# Mutating a minibinder against Desulfatitalea inorganic pyrophosphatase Ppa

Target, Ppa: MSTSLLIKDTVHMEIQTFQRPADMRRLKENHVAFSGSPRQHWTDPAKVILVADPYSRSTFYYEFRIADIAFVQDLPNIVSPDEEVIPMVRVWVKKRSLALRCTPFIVEETV

Starting binder, 90 residues: RRRVLEFELDDGDRVTIITEEIDGDELNLRPYSDETVYIVRVEFRTRDGYYVEAVVPQDDLDEELSEERLEEVLRELREHVDEIREFERR

A model of the two together, with the target as the first chain:
């Protein structure tokens, strides 16, 4: 017996924004960017979820440890076909960090 | 460009390790106009049908996960599958 994984689309969003004069070339040397809509992790406050393409039915999300994120860059919001405003960010994570990539699809039932 | 290594673990779980060069816009909704990124992607498929993967950014295409690091990544993937299983039991 299995239940589907559900991603709640209601998220209390408090984005830490670093106002850094940091040189973007130096950031890029040791970091890689991921973009998406940031959401609270449902069980672990040390993690954050990033929904990669909130419009797509085949979307997925990343999980990051917050400690691996060096910088969060706000992006323009996107507007869904239902006129929902979806906040977007770009997170810069250290190279060699682990990003879990997860899908919200129902795991197929097996006996 | 990509390189692929597949193997099956003693318990029947399957691991695929993919070293690849990708456009940065594959990690972003909106295109990076000019940045190539290198990643190692570790796909983990359990015998009972779960699928999870890890993405580990790298410096270049020649950088590989050490055996120790791969064990750490697989441990994280197994822990994530266990969390999903626990969630589904509720």
């Amino acid at each position: 017996m299995s239940t589907s994984l559900l991603i709640k689309d209601t998220v209390h969003m408090e984005i830490q924004t670093f106002q850094r004069p940091a040189d973007m070339r130096r950031l890029k040397e040791n970091h890689v960017a991921f973009s998406g809509s940031p959401r609270q992790h449902w069980t672990d406050p040390a993690k954050v979820i990033l929904v990669a393409d909130p419009y797509s039915r085949s979307t997925f999300y990343y999980e990051f440890r917050i400690a691996d994120i060096a910088f969060v860059q706000d992006l323009p919001n996107i507007v869904s076909p239902d006129e929902e405003v979806i906040p977007m960010v770009r997170v810069w994570v250290k190279k060699r960090s682990l990003a879990l990539r997860c899908t919200p699809f129902i795991v197929e039932e097996t006996v | 460009r990509r390189r692929v290594l597949e193997f099956e673990l003693d318990d029947g779980d399957r691991v695929t390790i993919i070293t690849e060069e990708i456009d940065g816009d594959e990690l972003n909704l909106r295109p990076y106009s000019d940045e190539t990124v290198y990643i190692v992607r570790v796909e983990f498929r359990t015998r009972d049908g779960y699928y999870v993967e890890a993405v580990v950014p790298q410096d270049d295409l020649d950088e590989e996960l050490s055996e120790e690091r791969l064990e750490e990544v697989l441990r994280e993937l197994r822990e994530h599958v266990d969390e999903i299983r626990e969630f589904e039991r509720r």

The site centered on the target's V32–S35 strand and its K95–C102 stretch, which runs from a loop into a strand. The binder laid strand 4 along that stretch, with helices 1 and 2 also making contact. All structures and effects on binding were computed rather than measured, and may be mistaken.

Each mutant was built on and compared with the working design, the best one so far. Mutated positions are the binder's, and the partners they touch are the target's.

## P57→E/H80→A/R90→S

P57, on strand 4, packed against target V32, F34 and K95 and hydrogen-bonded to R96, backbone to backbone. H80, on helix 2, lay against L100 and C102, while the binder's terminal R90 had no stable partner. The combination was computed to be strongly unfavorable. No reliable pose emerged, and the three effects could not be separated here.

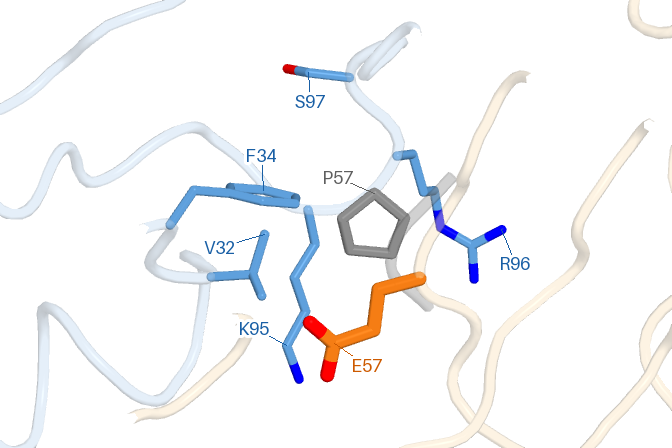
P57→E beside target V32, F34, K95 and R96, with the old side chain gray, the new one orange and target residues blue. Only one of the repeated predictions is pictured each time, with dashes for its possible hydrogen bonds; a bond that most other predictions lack is treated as absent in the text.

## P57→E

Here only the proline against target V32, F34 and K95 was replaced. This too was computed to be highly unfavorable, again leaving no dependable pose. Glutamate probably put a charge where the target needed a compact, nonpolar ring, which could alone account for the previous result.

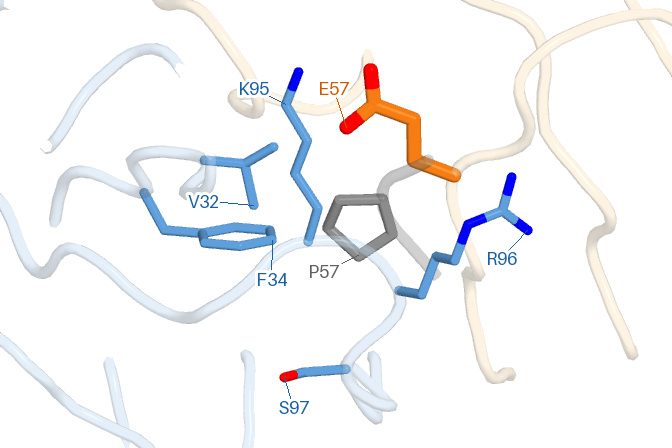
P57→E with target V32, F34 and K95–S97.

## L29→G/E76→A/R90→Q

Loop residue L29 touched target D53 and M88 and bonded to S35 through its backbone. E76, on helix 2, salt-bridged R65 and packed on L98; binder R90 had no lasting contact. The mutant was computed to be favorable and became the working design.

G29 and A76 only grazed the target, and Q90 stayed free. Nearby, binder R30 gained a salt bridge to target D53, and binder L27 traded its backbone bond with S35 for one with Y62. Glycine may have let the loop resettle, though no mutation was isolated.

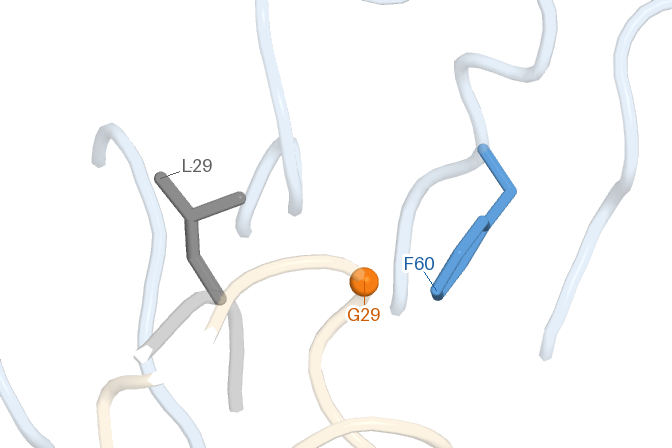
L29→G near target F60, with the old binder superposed on the new pose.

## N28→F/Y32→W

N28, on helix 1, packed on target F34 and S35 and hydrogen-bonded to the S35 backbone. Loop residue Y32 touched S35, L75 and M88, with a backbone bond to target R90. The pair was computed to be markedly unfavorable. F28 kept only its packing on S35, W32 now lay against L75, P76 and I78, and the new bonds to Y62 and D53 vanished. Extra bulk, or losing the polar amide, may have unsettled this edge.

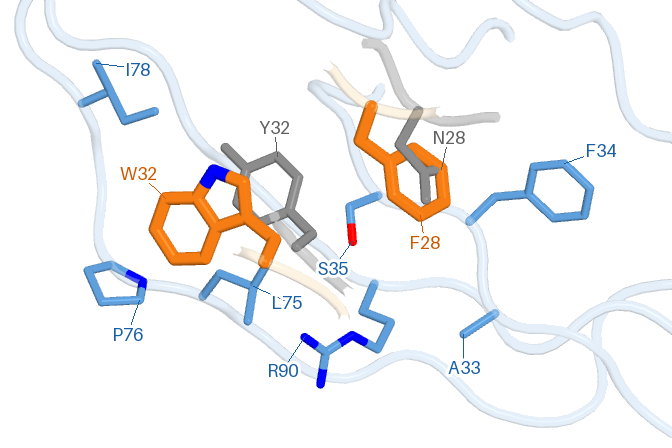
N28→F/Y32→W among target F34, S35, L75, P76, I78 and R90.

## R30→I/I84→L

R30, in the loop, salt-bridged target D53 and packed on I78; I84, on helix 2, brushed C102. The computed effect was neutral, and the working design stood. I30 rested on S35 and L84 on C102, so either the bridge mattered little or new packing offset its loss.

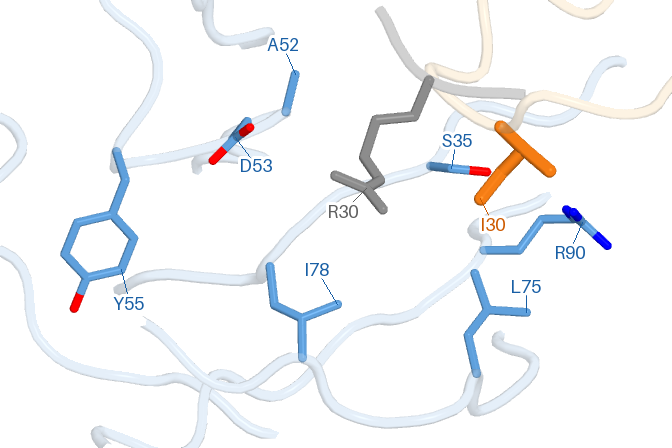
R30→I near target S35, D53 and I78.

## E53→R/E63→Q/L77→F

Binder E53, on strand 4, paired with target R101 through both backbone and salt bridge. Binder loop residue E63 bridged R96, and L77, on helix 2, packed on L100. Together the mutations were computed to be very unfavorable. R53 kept the backbone bond but faced a like charge, Q63 offered R96 a hydrogen bond in place of the bridge, and F77 stayed on L100. Poorer charge matching was a plausible cause, though the larger ring could have contributed.

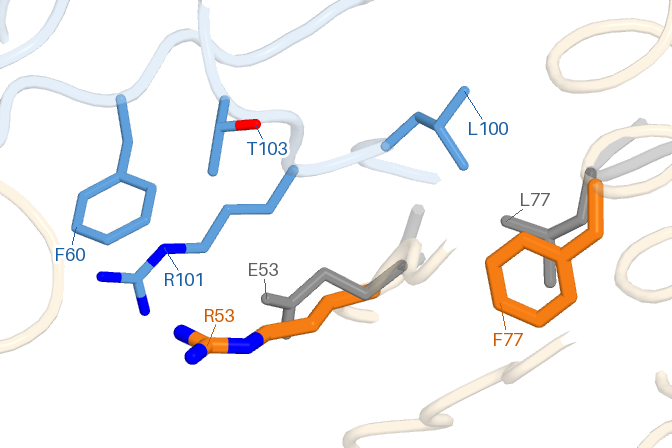
E53→R/L77→F beside target L100 and R101.

## V55→I

V55, on strand 4, packed on target F34 and shared a backbone hydrogen bond with A99. Isoleucine was computed to be favorable and was carried forward. It kept both contacts and also reached R101, its extra carbon probably filling space while preserving a strand-friendly, β-branched shape. Binder N28 gained hydrogen bonds to target A33, S35 and R90, while binder R30 lost its bridge.

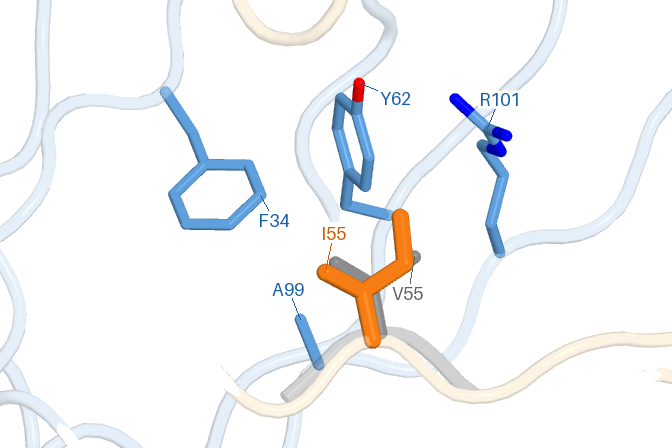
V55→I among target F34, Y62, A99 and R101.

## Y32→D

Y32 now packed on target L75 and R90 and bonded to the latter through its backbone. Aspartate was computed to make little difference and was not kept. It salt-bridged target R90 and hydrogen-bonded to S35, but binder N28 lost its recently gained bonds, suggesting an even trade.

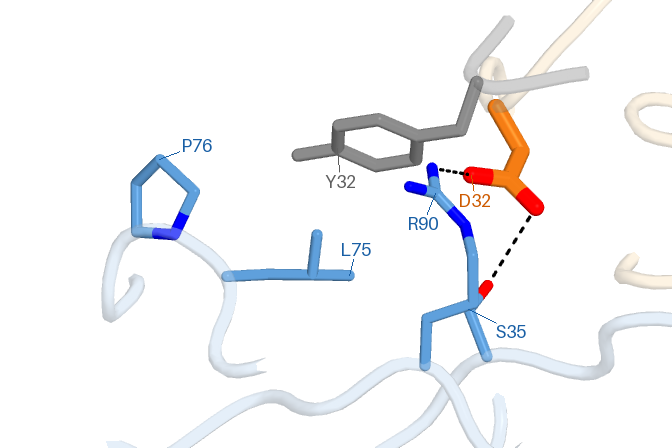
Y32→D near target S35, L75 and R90.

## Y32→W/I55→Q/E63→K

Y32 lay against target L75 and R90, I55 against F34 and R101, and binder E63 bridged R96. This set was computed to be severely unfavorable, with no trustworthy pose. A polar group beside F34, a positive charge near R96 and the bulky tryptophan were all possible causes.

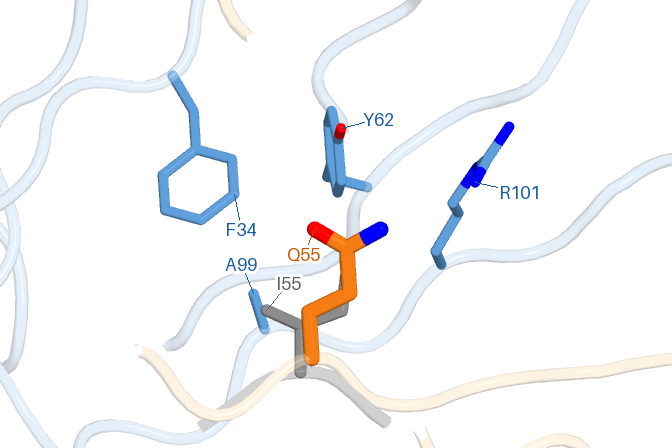
I55→Q with target F34, Y62, A99 and R101.

## A54→G/I84→V

A54, on strand 4, only skimmed target L98–L100, and I84 had glancing contact with Y61 and C102. Shortening both was computed to be favorable, giving a new working design. G54 remained marginal, but V84 packed on F105. Binder H80 gained packing on C102 while losing hydrogen bonds to target Y61 and E63, and binder E83 bonded to W42. Helix 2 may have reseated, through either mutation or both.

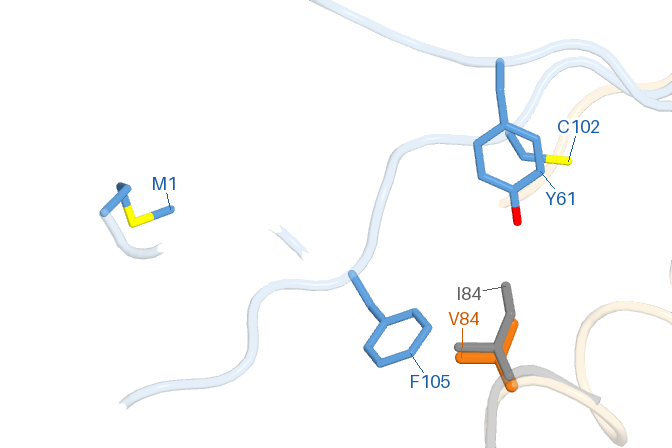
I84→V near target Y61, C102 and F105.

## Q58→L/H80→Y/F87→A

Loop residue Q58 grazed target K95 and R96. On helix 2, H80 packed on L100 and C102, and F87 on L6, W42 and F105. The computed result was essentially unchanged, so the mutant was set aside. L58 stayed peripheral, Y80 added a hydrogen bond to Y61, and A87 lost contact. The contacts did not explain why removing the phenyl ring cost so little.

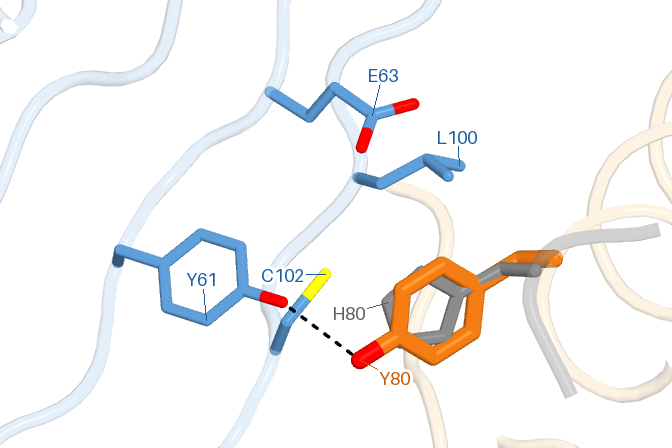
H80→Y among target Y61, E63, L100 and C102.

## V40→A/E63→D

V40, on strand 3, had no regular partner, while binder E63 bridged target R96. This pair was computed to be neutral and was not adopted. A40 stayed clear of the target and D63 kept the bridge, suggesting that charge mattered more than length there.

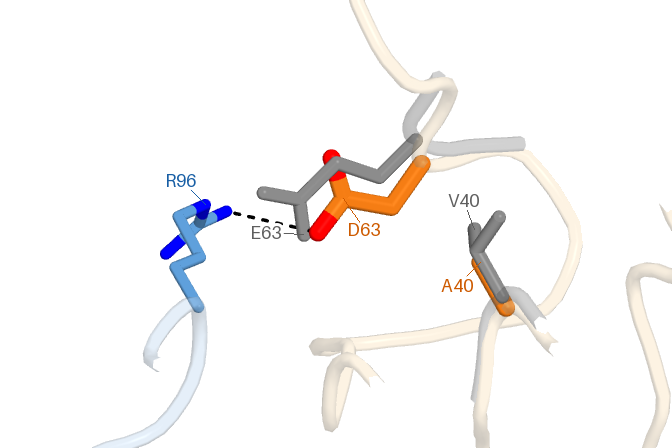
V40→A/E63→D with target R96.

## D62→E

D62 sat in a loop without steady target contact. Lengthening it had no appreciable computed effect, and aspartate stayed. E62 likewise found no partner, consistent with a position outside the interface.

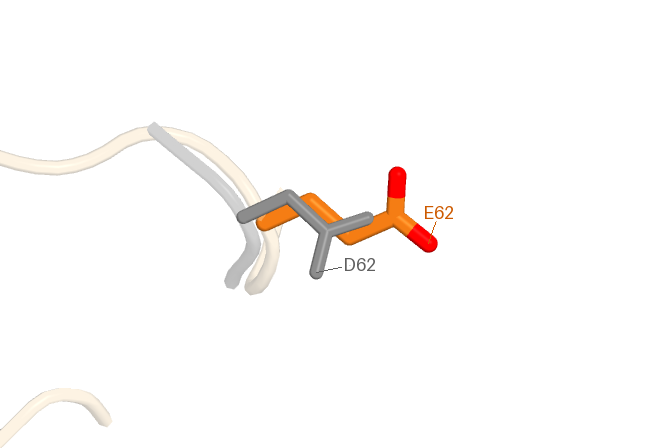
D62→E, with no target residue close enough to draw.

## V37→I/H80→Y

V37, on strand 3, touched target V32, and H80 lay on L100 and C102. The mutant was computed to be on a par with the working design, which remained. I37 kept the same partner. Y80 again bonded to Y61, while binder E83 lost its bond to target W42.

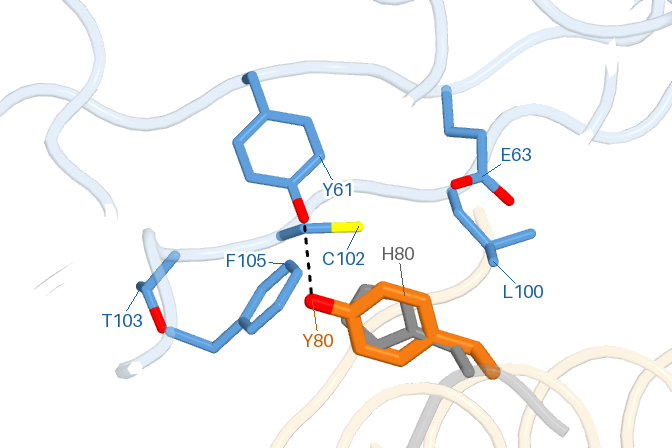
H80→Y beside target Y61, L100, C102 and F105.

## E43→Q/H80→Y

E43, on strand 3, made no persistent contact, whereas H80 packed on target L100 and C102. These mutations were computed to be neither favorable nor unfavorable, and were dropped. Q43 stayed unengaged, and the Y61 bond again came at the expense of the W42 bond. Binder E53 also lost its bridge to target R101, without evident net cost.

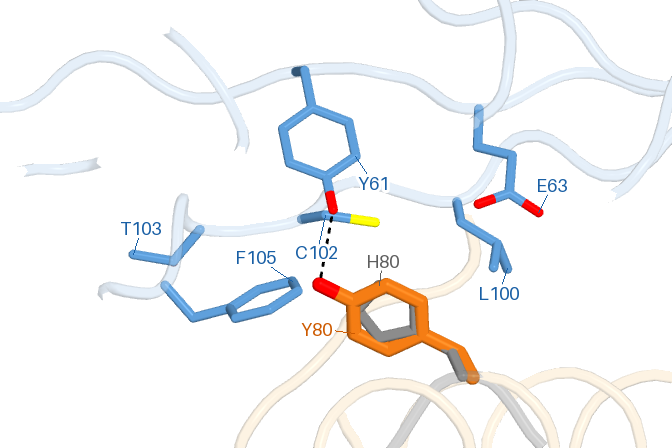
H80→Y with target Y61, E63, L100 and C102.

## H80→Y

The histidine against target L100 and C102 was now changed alone. Tyrosine was computed to be neutral and was not retained. Its ring preserved the packing, and the bond gained to Y61 perhaps balanced the one binder E83 lost to W42. It had therefore probably not been masking large losses in the earlier combinations.

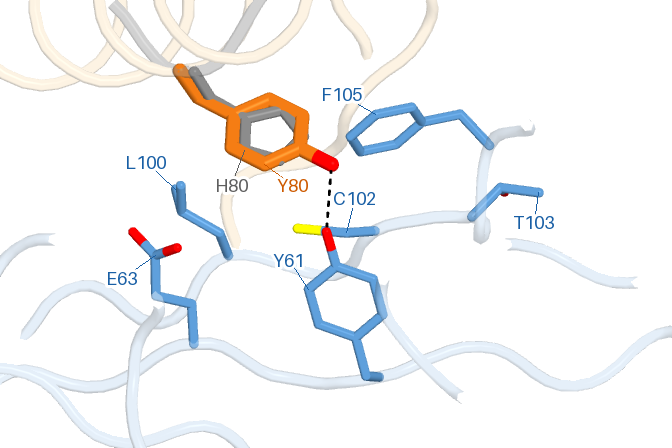
H80→Y near target Y61, L100, C102 and T103.

## R41→H/V52→Y/R69→Y

R41, on strand 3, sat near the like-charged target R101. V52, on strand 4, skimmed L100–C102, and R69, on helix 2, hydrogen-bonded to the R96 backbone. The trio was computed to be strongly unfavorable. H41 eased the charge conflict, Y52 packed on C102 and Y69 kept the bond, but binder E83 and V84 lost their contacts with target W42 and F105. Added bulk may have shifted helix 2, although the contacts did not clearly explain so large a drop.

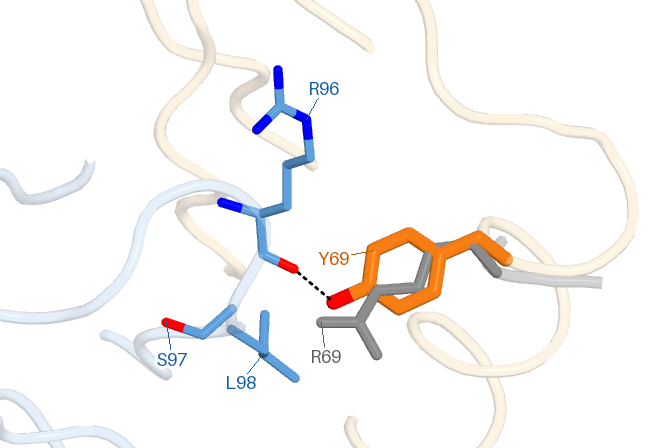
R69→Y beside target R96, S97 and L98.

## R69→E/E83→R

R69 bonded to the backbone of target R96. E83, on helix 2, hydrogen-bonded to W42 and T43 but lay near the target's acidic E63. Reversing both charges was computed to change little, and the working design stayed. E69 bridged R96 as binder D59 lost its own bridge there, while R83 bridged target E63 but approached K47. Gains and losses seemed to cancel.

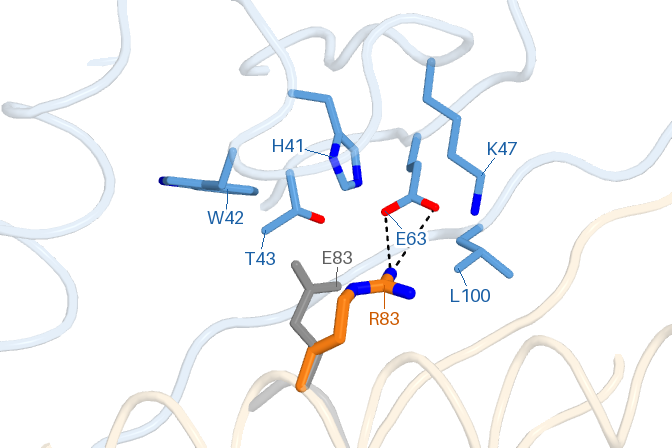
E83→R among target W42, T43, K47 and E63.

## The final design

The best design carried L29→G/A54→G/V55→I/E76→A/I84→V/R90→Q. It was computed to be much more favorable than the start, with a confidently predicted interface.

Final binder: RRRVLEFELDDGDRVTIITEEIDGDELNGRPYSDETVYIVRVEFRTRDGYYVEGIVPQDDLDEELSEERLEEVLRALREHVDEVREFERQ

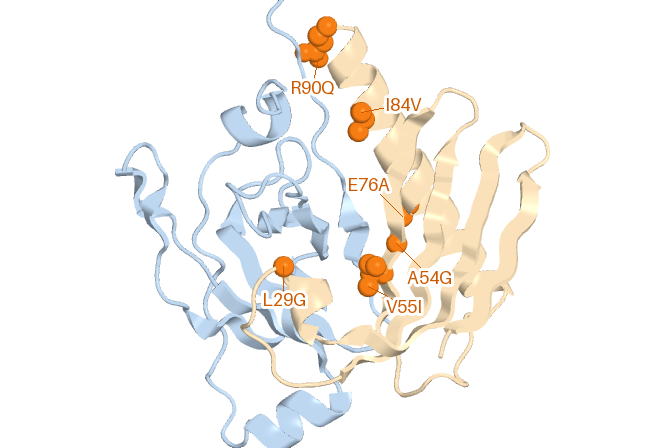
The final complex, with the target pale blue, the binder pale orange and side chains that differ from the start as orange spheres.

## What the predictions favor

The predictions favor a binder strand paired with the backbone of target R96, A99 and R101, presenting nonpolar side chains to V32 and F34. The clearest evidence supports isoleucine over valine at binder 55 and proline over glutamate at 57. Acidic residues at binder 53, 59 and 63 complement target R101, K95 and R96, though no single bridge was shown to be essential.

Along helix 2, binder V73, a histidine or tyrosine at 80, and V84 cover target L98, L100, C102 and F105. Binder N28 supplies hydrogen bonds to target S35, and position 32 accepts tyrosine or aspartate. The smaller residues at binder 29, 54, 76 and 84 were favored only in combinations.

The main thing to avoid is glutamate at binder 57. Positive charge at 53 or 63, glutamine at 55, and large aromatics at 28, 52, 69 or 77 also warrant caution, as does tryptophan at 32, though each was tested only alongside other mutations.